# Nanobody mutations against prophage pi2 protein 38

The site on prophage pi2 protein 38, from Eubacteriales, posed a problem of mixed chemistry. Its strands carried aromatic and aliphatic side chains among glutamates and glutamines, with histidines and aspartates in the adjoining loops. A binder had to cover the greasy patches without leaving their polar neighbours short of partners.

Target sequence: MTQIELCNQLKTIGYPVAYHHFTTSPDPPYIVYIRTTDDNISSDYKVHGKFKNYQVELYTVKKDLEAERKIEEILNTIDPEYKTFEEYIQSEQMYQVVYQIKVIERR

Starting nanobody: EVQLVESGGGLVQPGGSLRLSCAASGGTSSTYRMGWFRQAPGKEREFVAAIFLKYGTTAYADSVKGRFTISADNSKNTAYLQMNSLKPEDTAVYYCAKAPTPAHFDWGQGTLVTVSS

A model of the two together, with the target as the first chain:
Amino acid sequence: MTQIELCNQLKTIGYPVAYHHFTTSPDPPYIVYIRTTDDNISSDYKVHGKFKNYQVELYTVKKDLEAERKIEEILNTIDPEYKTFEEYIQSEQMYQVVYQIKVIERR
Amino acid sequence: EVQLVESGGGLVQPGGSLRLSCAASGGTSSTYRMGWFRQAPGKEREFVAAIFLKYGTTAYADSVKGRFTISADNSKNTAYLQMNSLKPEDTAVYYCAKAPTPAHFDWGQGTLVTVSS
Repeated sequence: MTQIELCNQLKTIGYPVAYHHFTTSPDPPYIVYIRTTDDNISSDYKVHGKFKNYQVELYTVKKDLEAERKIEEILNTIDPEYKTFEEYIQSEQMYQVVYQIKVIERR
Repeated sequence: EVQLVESGGGLVQPGGSLRLSCAASGGTSSTYRMGWFRQAPGKEREFVAAIFLKYGTTAYADSVKGRFTISADNSKNTAYLQMNSLKPEDTAVYYCAKAPTPAHFDWGQGTLVTVSS
């Protein structure tokens, strides 16, 4: 799966989607995705296959289980072992749900 | 009120190194993200690097991967950008950014980096 394919799948949800950040602040809900790097060296089982790490972030004013489900349905097709973290950002009065995924690099 | 103070910019030869620092003060919220953007004359501001403090993950623009390293010292509310193997194309004003969300950044005033013979 390519970065473009990931972006296109996230856009099907119908919220604003940006890579890394928005230059103009959208109203929530919105999604950001970003390619990340591991701080850890891969384990001794490092296959020459290429993984790309992505962080997908959902921002909502209220806890929005439907929005989460839509993202999670997409992520289950990509990396069913994705990690999820949630926080409420007091200063922005929004929920943040962060998903960390590993994507197999395709030719 | 959040204040961001960049330091470490200057003139350096191609192939050289610089280390930028960004000290954050003020504000009451946990910082989710600190990072660096840069703007060359006549160009749009572009993403350089970010560190997601809660998780310790990092992200880089493709143009700087393998040459730049972002780090943070949470006890000092400070982010660092180690810039190695500098090229003339890296010449820009570098802005520190601190954000609770990817749609709301607090910005520093910038520090000039010039890479020239």

All structures and changes in binding described here were predicted, not measured. Numbering runs sequentially along each chain, following no antibody scheme, and residues belong to the binder unless assigned to the target. Each candidate was compared with the parent sequence, the best design at that point.

## Glutamate in place of His104

The short version for this CDR3 mutation: likely no change in binding. Histidine had lain against target Glu92 and hydrogen-bonded to it. Glutamate put like charges together instead, at no evident cost, suggesting that the contact contributed little.

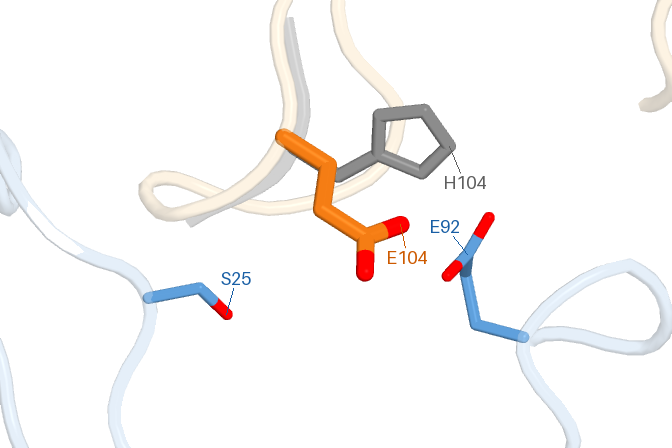
Glutamate in place of His104, with the old side chain gray, the new one orange, and target Ser25 and Glu92 blue. The close-ups each come from a single predicted structure, whose polar contacts are dashed; the description keeps to bonds found in a majority of the models.

## Leucine in place of Ala59

This candidate behaved in the prediction as a compromised binder. The CDR2 alanine had fitted against target Ile34, whereas leucine only grazed target Ile34 and Arg35. Thr58 lost a hydrogen bond to target Thr37, and Phe37 left target His20, so the larger side chain may have shifted the binder.

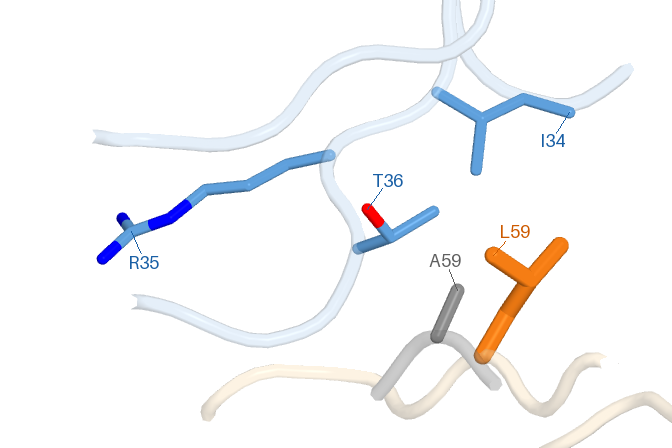
Leucine in place of Ala59, with target Ile34, Arg35 and Thr36.

## Serine in place of Phe52

This mutation altered CDR2, and the binder's predicted grip loosened. The phenyl ring had covered target Ile34, while the small, polar serine found no lasting partner. Ala59 also left that isoleucine, and Arg33 and Phe37 lost contacts with target His20. The ring probably helped seat its neighbours.

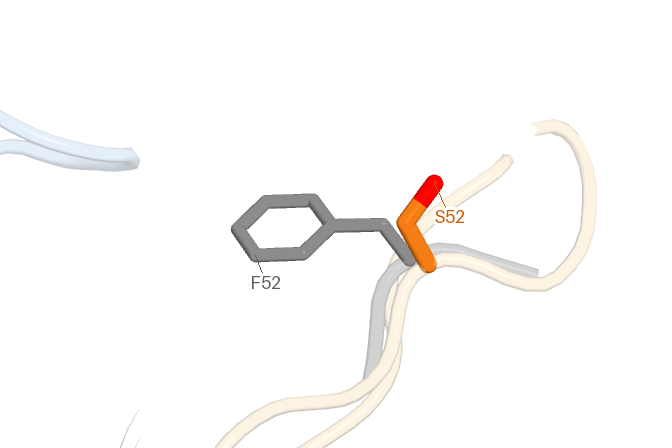
Serine in place of Phe52, with the old binder laid onto the new pose and no target residue close enough to draw.

## Arginine in place of Pro102

With this mutation, recognition of the target was expected to deteriorate. The CDR3 proline had nestled among target His21, Tyr30, Val32 and Tyr59, its backbone hydrogen-bonded to that of target Phe22. Arginine kept that bond and added a salt bridge to target Glu57, but lost the packing with target His21 and Tyr30. It also took over Arg33's hydrogen bond to the backbone of target His20. New polar contacts apparently could not replace proline's compact fit.

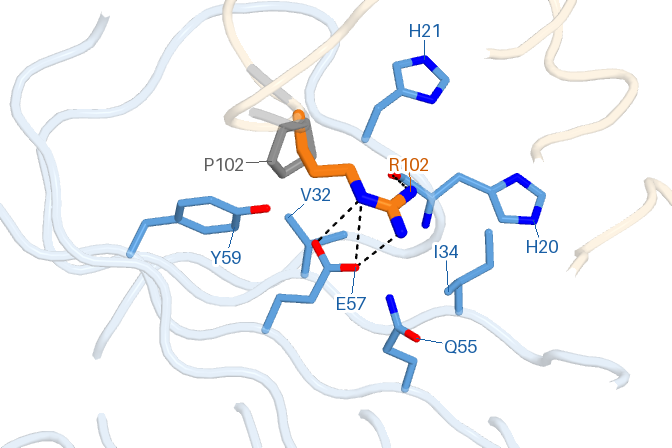
Arginine in place of Pro102, with target His20, His21, Val32, Glu57 and Tyr59.

## Glutamate in place of Ser29, aspartate in place of Thr101, tryptophan in place of Pro102

The bottom line on these mutations: far poorer predicted binding. Ser29 had only brushed target Ser91, but Thr101 had rested against target Tyr59, Glu92 and Met94. The candidate could not be placed reliably on the target. Charge repulsion at 101 and crowding at 102 were plausible causes, though neither was isolated.

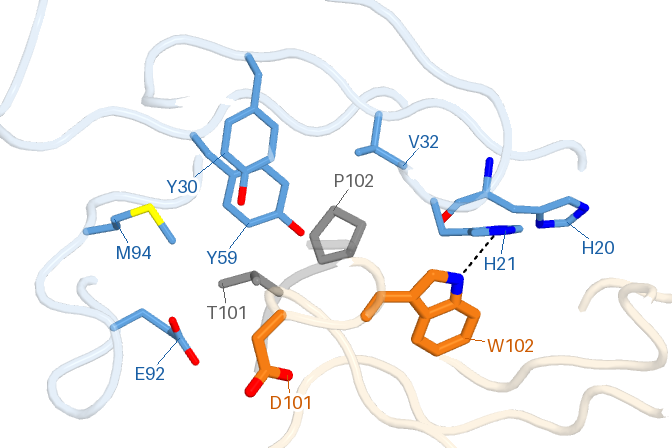
Tryptophan in place of Pro102 and aspartate in place of Thr101, with target His21, Tyr30, Tyr59 and Glu92.

## Lysine in place of Ala50, alanine in place of Phe52, phenylalanine in place of Tyr55

In short, these CDR2 mutations likely made binding much worse. Ala50 had skimmed target His20, Phe52 had covered target Ile34, and Tyr55 had met target Phe85 and Val98. No dependable model of the new complex emerged. Removing the ring at 52 echoed the serine candidate, but blame could not be apportioned.

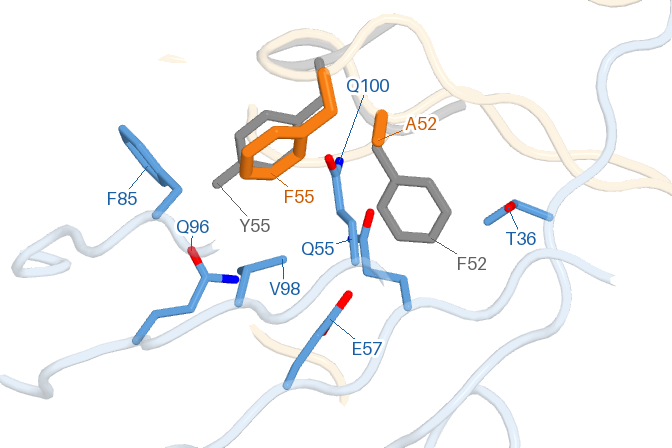
Phenylalanine in place of Tyr55 and alanine in place of Phe52, with target Gln55, Phe85 and Val98.

## Glycine in place of Arg33, serine in place of Thr101, histidine in place of Pro102

This candidate was modelled as a weaker binder. Glycine in CDR1 gave up the salt bridge to target Glu57 and the hydrogen bond to target His20. Serine retained only target Tyr59. Histidine touched target Val32 and hydrogen-bonded to target Glu57, but lacked proline's aromatic contacts. Any of these losses could have mattered.

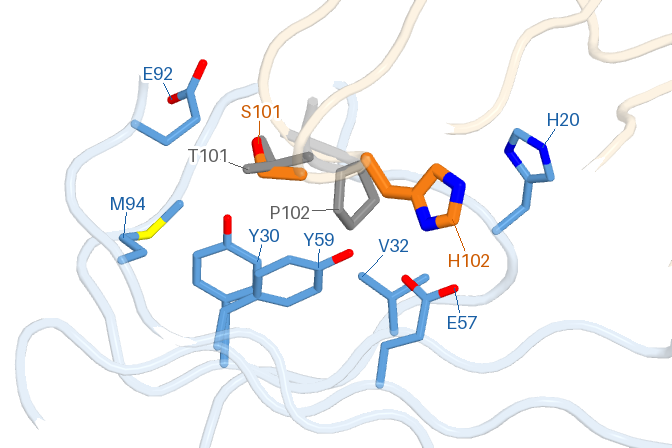
Histidine in place of Pro102 and serine in place of Thr101, with target Val32, Glu57 and Tyr59.

## Phenylalanine in place of Tyr55

This mutation removed one hydroxyl, and the binder's predicted grip tightened. The ring still lay on target Phe85 and Val98 and now met target Gln55, although Ala59 left target Ile34. Tyrosine's hydroxyl had shown no hydrogen bond to the target, so a plain ring may have been cheaper to bury. This candidate became the parent sequence.

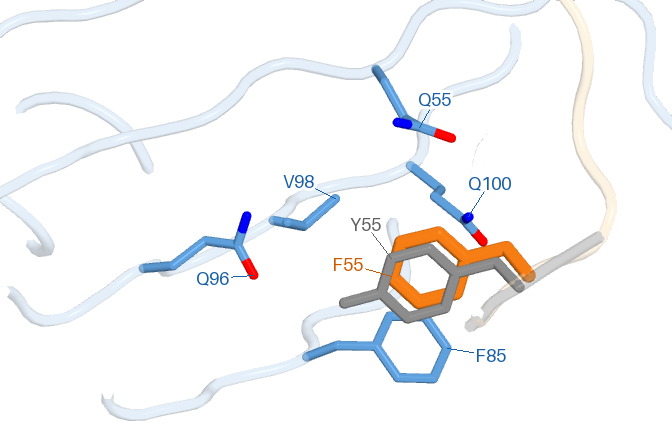
Phenylalanine in place of Tyr55, with target Gln55, Phe85 and Val98.

## Tyrosine in place of Phe55, tyrosine in place of Pro102, leucine in place of Ala103

With these mutations, recognition was predicted to deteriorate sharply. No trustworthy binding geometry was found. The candidate restored the less favored hydroxyl at 55 while enlarging both the enclosed proline and the alanine beside target Ser25. Crowding of CDR3 seemed a likely contributor.

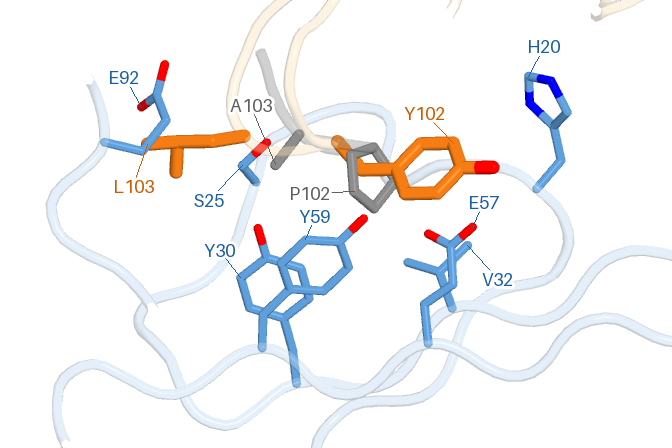
Tyrosine in place of Pro102 and leucine in place of Ala103, with target Ser25, Tyr30, Val32 and Tyr59.

## Arginine in place of His104

The bottom line here: predicted binding unaffected. Arginine stayed against target Glu92 and turned the hydrogen bond into a salt bridge, while Ser30 lost its bond to target Glu87. Neither charge at 104 had made a difference, perhaps because water screened the pair.

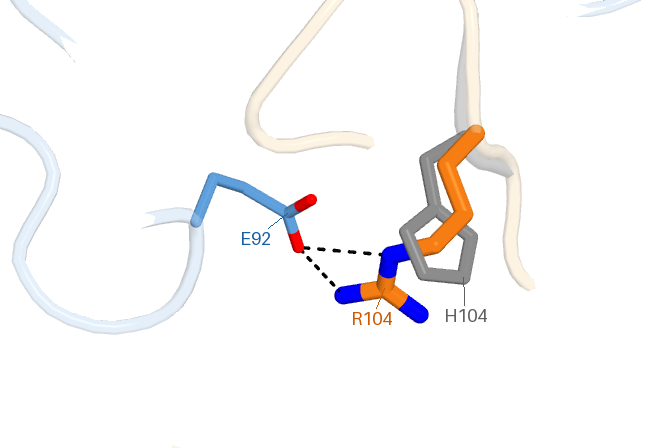
Arginine in place of His104, with target Glu92.

## Threonine in place of Phe105

The short version for this CDR3 mutation: likely much worse binding. Phenylalanine had leaned on target His21, but threonine held no stable contact. Farther away, Ser30 lost its bond to target Glu87, and Thr57 parted from target Thr36 and Gln55. The ring may have steadied the whole binder's orientation.

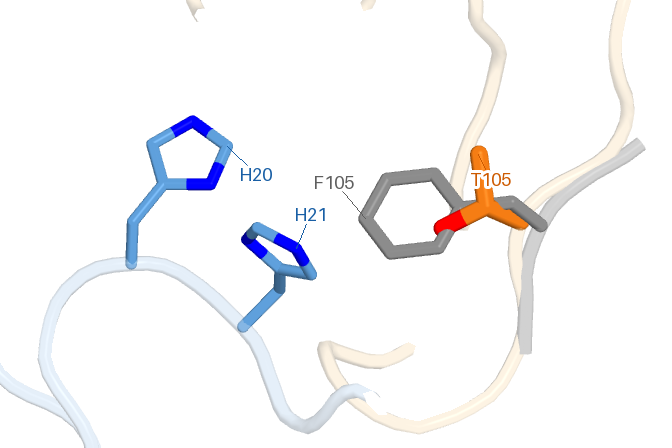
Threonine in place of Phe105, with target His20 and His21.

## Tryptophan in place of Thr101

This candidate behaved in the model as a severely compromised binder. Tryptophan remained against target Tyr59 and Glu92 and exchanged target Met94 for Ile89. Ala59 regained target Ile34, but Pro100 left target Glu92 and Thr57 lost its bond to target Gln55. The broad, rigid indole perhaps disturbed the fit, though the contacts hardly explained so large a drop.

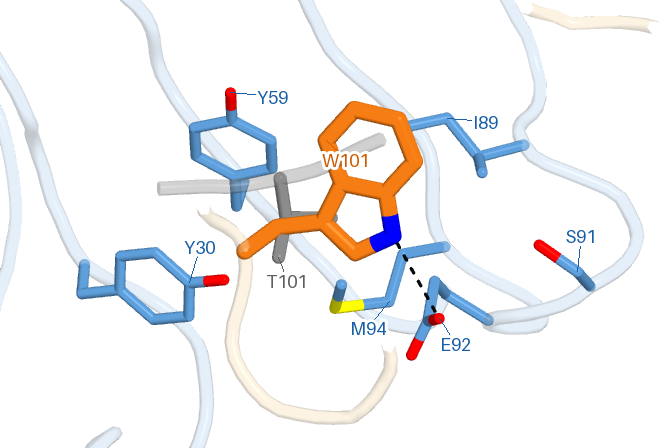
Tryptophan in place of Thr101, with target Tyr59, Ile89, Glu92 and Met94.

## Glutamate in place of Tyr32

This mutation altered CDR1 and loosened the computed grip. Tyrosine had hydrogen-bonded to target Gln55 and Glu57 and lain against target Glu57, Gln96 and Val98. Glutamate kept none of this, and Thr57 lost its hold on target Thr36 and Gln55. A carboxylate was probably unwelcome so near target Glu57.

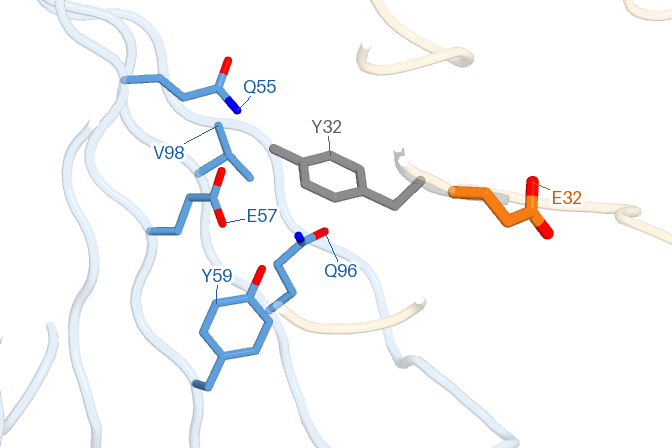
Glutamate in place of Tyr32, with target Gln55, Glu57, Gln96 and Val98.

## Tyrosine in place of Ile51, valine in place of Thr58, alanine in place of Pro100

With these mutations, recognition was expected to improve. Valine preserved the backbone hydrogen bond with target Thr37 and added packing against it. Alanine traded proline's contact with target Glu92 for glancing contacts in that area, and neither residue at 51 engaged the target consistently. Ser30's bond to target Glu87 and His104's packing with target Glu92 disappeared. No single mutation could be credited, and all three entered the parent sequence.

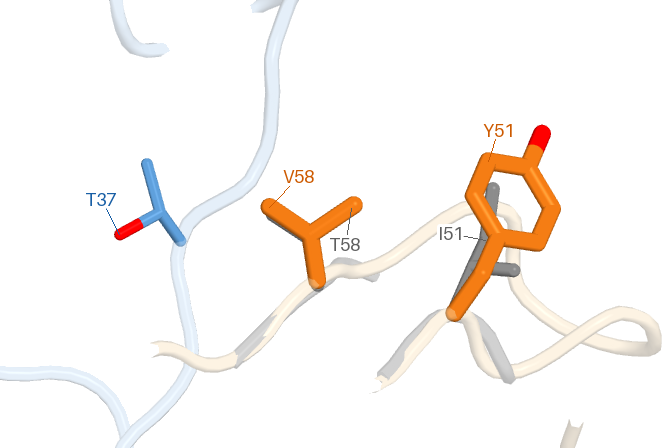
Valine in place of Thr58 and tyrosine in place of Ile51, with target Thr37.

## Threonine in place of Ala50

The bottom line on this CDR2 mutation: improved predicted binding. Alanine had scarcely reached target His20, whereas threonine hydrogen-bonded to it. Pro102 also gained contact with target His21, while Tyr32 left target Gln96. A small hydroxyl-bearing side chain appeared to suit the imidazole, and the mutation was carried forward.

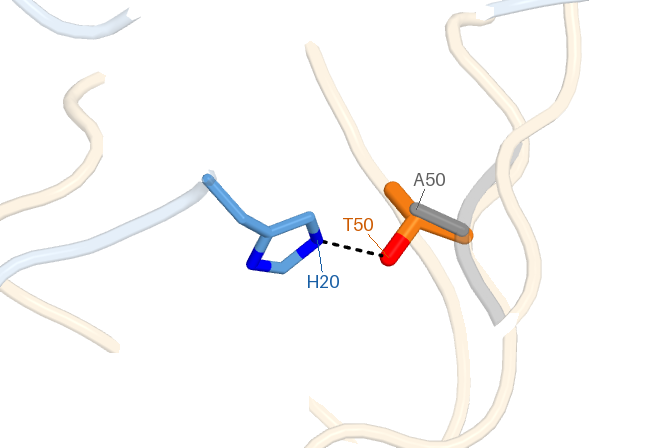
Threonine in place of Ala50, with target His20.

## Aspartate in place of Gly56

This candidate was modelled as a binder equivalent to the parent sequence. Both residues made a backbone-to-backbone hydrogen bond from CDR2 to target Asp39. That bond needed no side chain, and the added carboxylate presumably stayed clear of the target's.

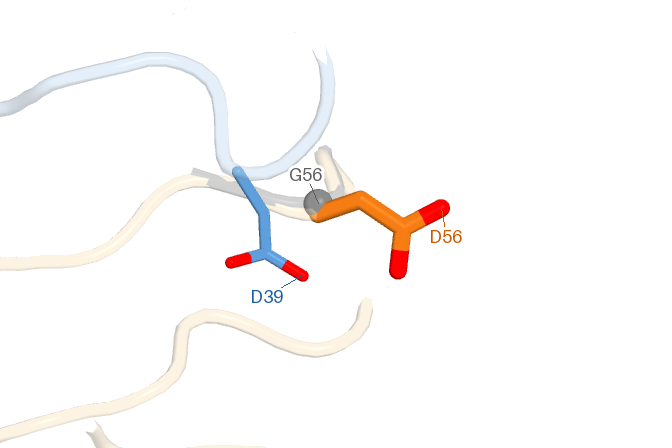
Aspartate in place of Gly56, with target Asp39.

## Leucine in place of Tyr32, glutamate in place of Lys54, lysine in place of Thr101

These mutations altered all three CDRs, and the predicted grip stayed as it was. Tyr32 by now had no regular partner, while leucine reached target Ile89. Glutamate replaced a salt bridge to target Glu87 with a like-charge pairing. Lysine stayed against target Tyr59 and formed a salt bridge with target Glu92, which lost its bond to His104. Gains and losses may have cancelled.

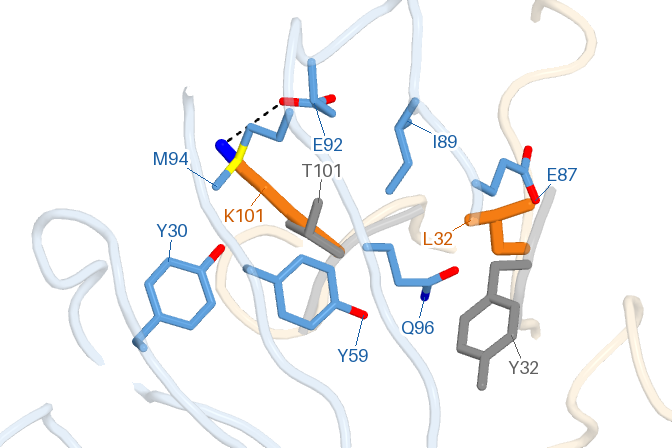
Lysine in place of Thr101 and leucine in place of Tyr32, with target Tyr59, Ile89 and Glu92.

## Lysine in place of Gly56

With this mutation, recognition was expected to continue unaltered. Lysine merely brushed target Thr37 and Asp39, and the backbone hydrogen bond to the latter was gone. That bond therefore seemed dispensable.

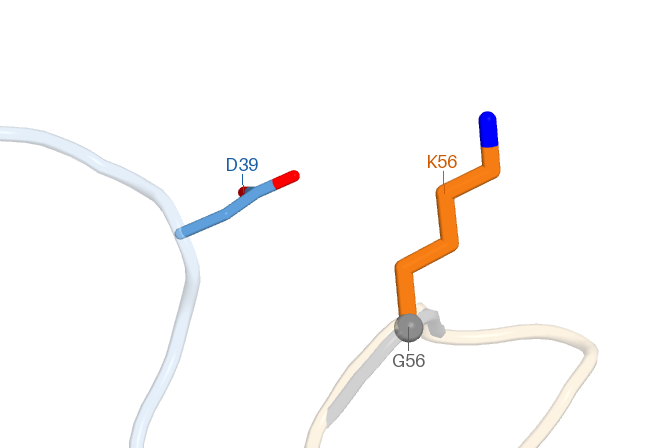
Lysine in place of Gly56, with target Asp39.

## Histidine in place of Phe105

The bottom line on this exchange: no predicted effect on binding. Histidine rested on target His21 as phenylalanine had, and Lys54 gained a hydrogen bond to target Gln96. Set beside the threonine result, this suggested that position 105 needed a flat ring and tolerated a polar one.

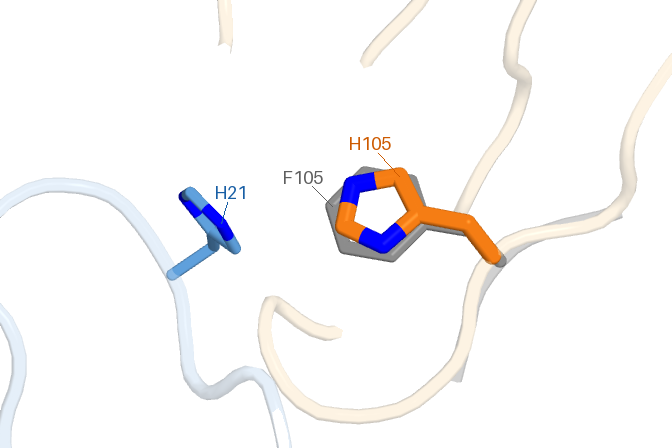
Histidine in place of Phe105, with target His21.

## The resulting nanobody

The best design carried threonine in place of Ala50, tyrosine in place of Ile51, phenylalanine in place of Tyr55, valine in place of Thr58 and alanine in place of Pro100. It was predicted to bind far better than the starting nanobody. In its confidently modelled interface, Tyr51 lay against target Asp39 and hydrogen-bonded to it, and Ala100 met target Ile89.

Final sequence: EVQLVESGGGLVQPGGSLRLSCAASGGTSSTYRMGWFRQAPGKEREFVATYFLKFGTVAYADSVKGRFTISADNSKNTAYLQMNSLKPEDTAVYYCAKAATPAHFDWGQGTLVTVSS

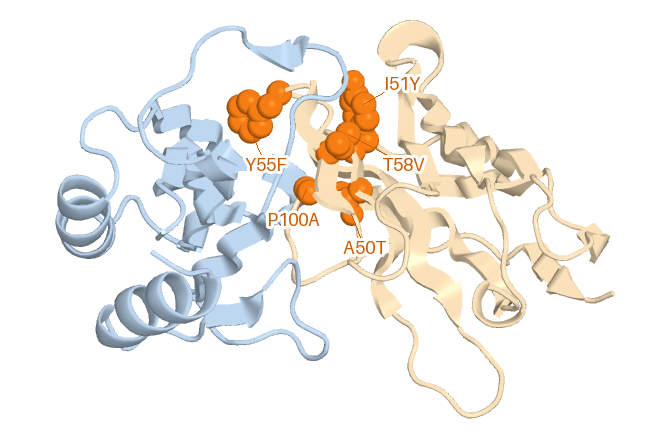
The whole final complex, with the target pale blue, the binder pale orange and the mutated side chains as orange spheres.

## What this target wanted from a binder

In CDR2, the predictions favored nonpolar rings over the target's strands: Phe52 on target Ile34, and Phe55 on target Phe85 and Val98. They also favored a small hydrogen-bonding residue at 50 for target His20, and alanine over leucine at 59. The best design retained backbone pairing between position 58 and target Thr37, along with Arg33's salt bridge to target Glu57, though neither was tested alone.

In CDR3, they favored proline at 102 among the target's aromatic residues, and a ring at 105 against target His21. Position 101 accommodated threonine or, alongside other mutations, a flexible lysine.

The changes to avoid were tryptophan at 101, larger residues at 102, glutamate at 32, and loss of the rings at 52 or 105. Either charge was tolerated at 56 and 104, and no candidate that added a salt bridge was predicted to bind better. Overall, the predictions favored close fit over added charge.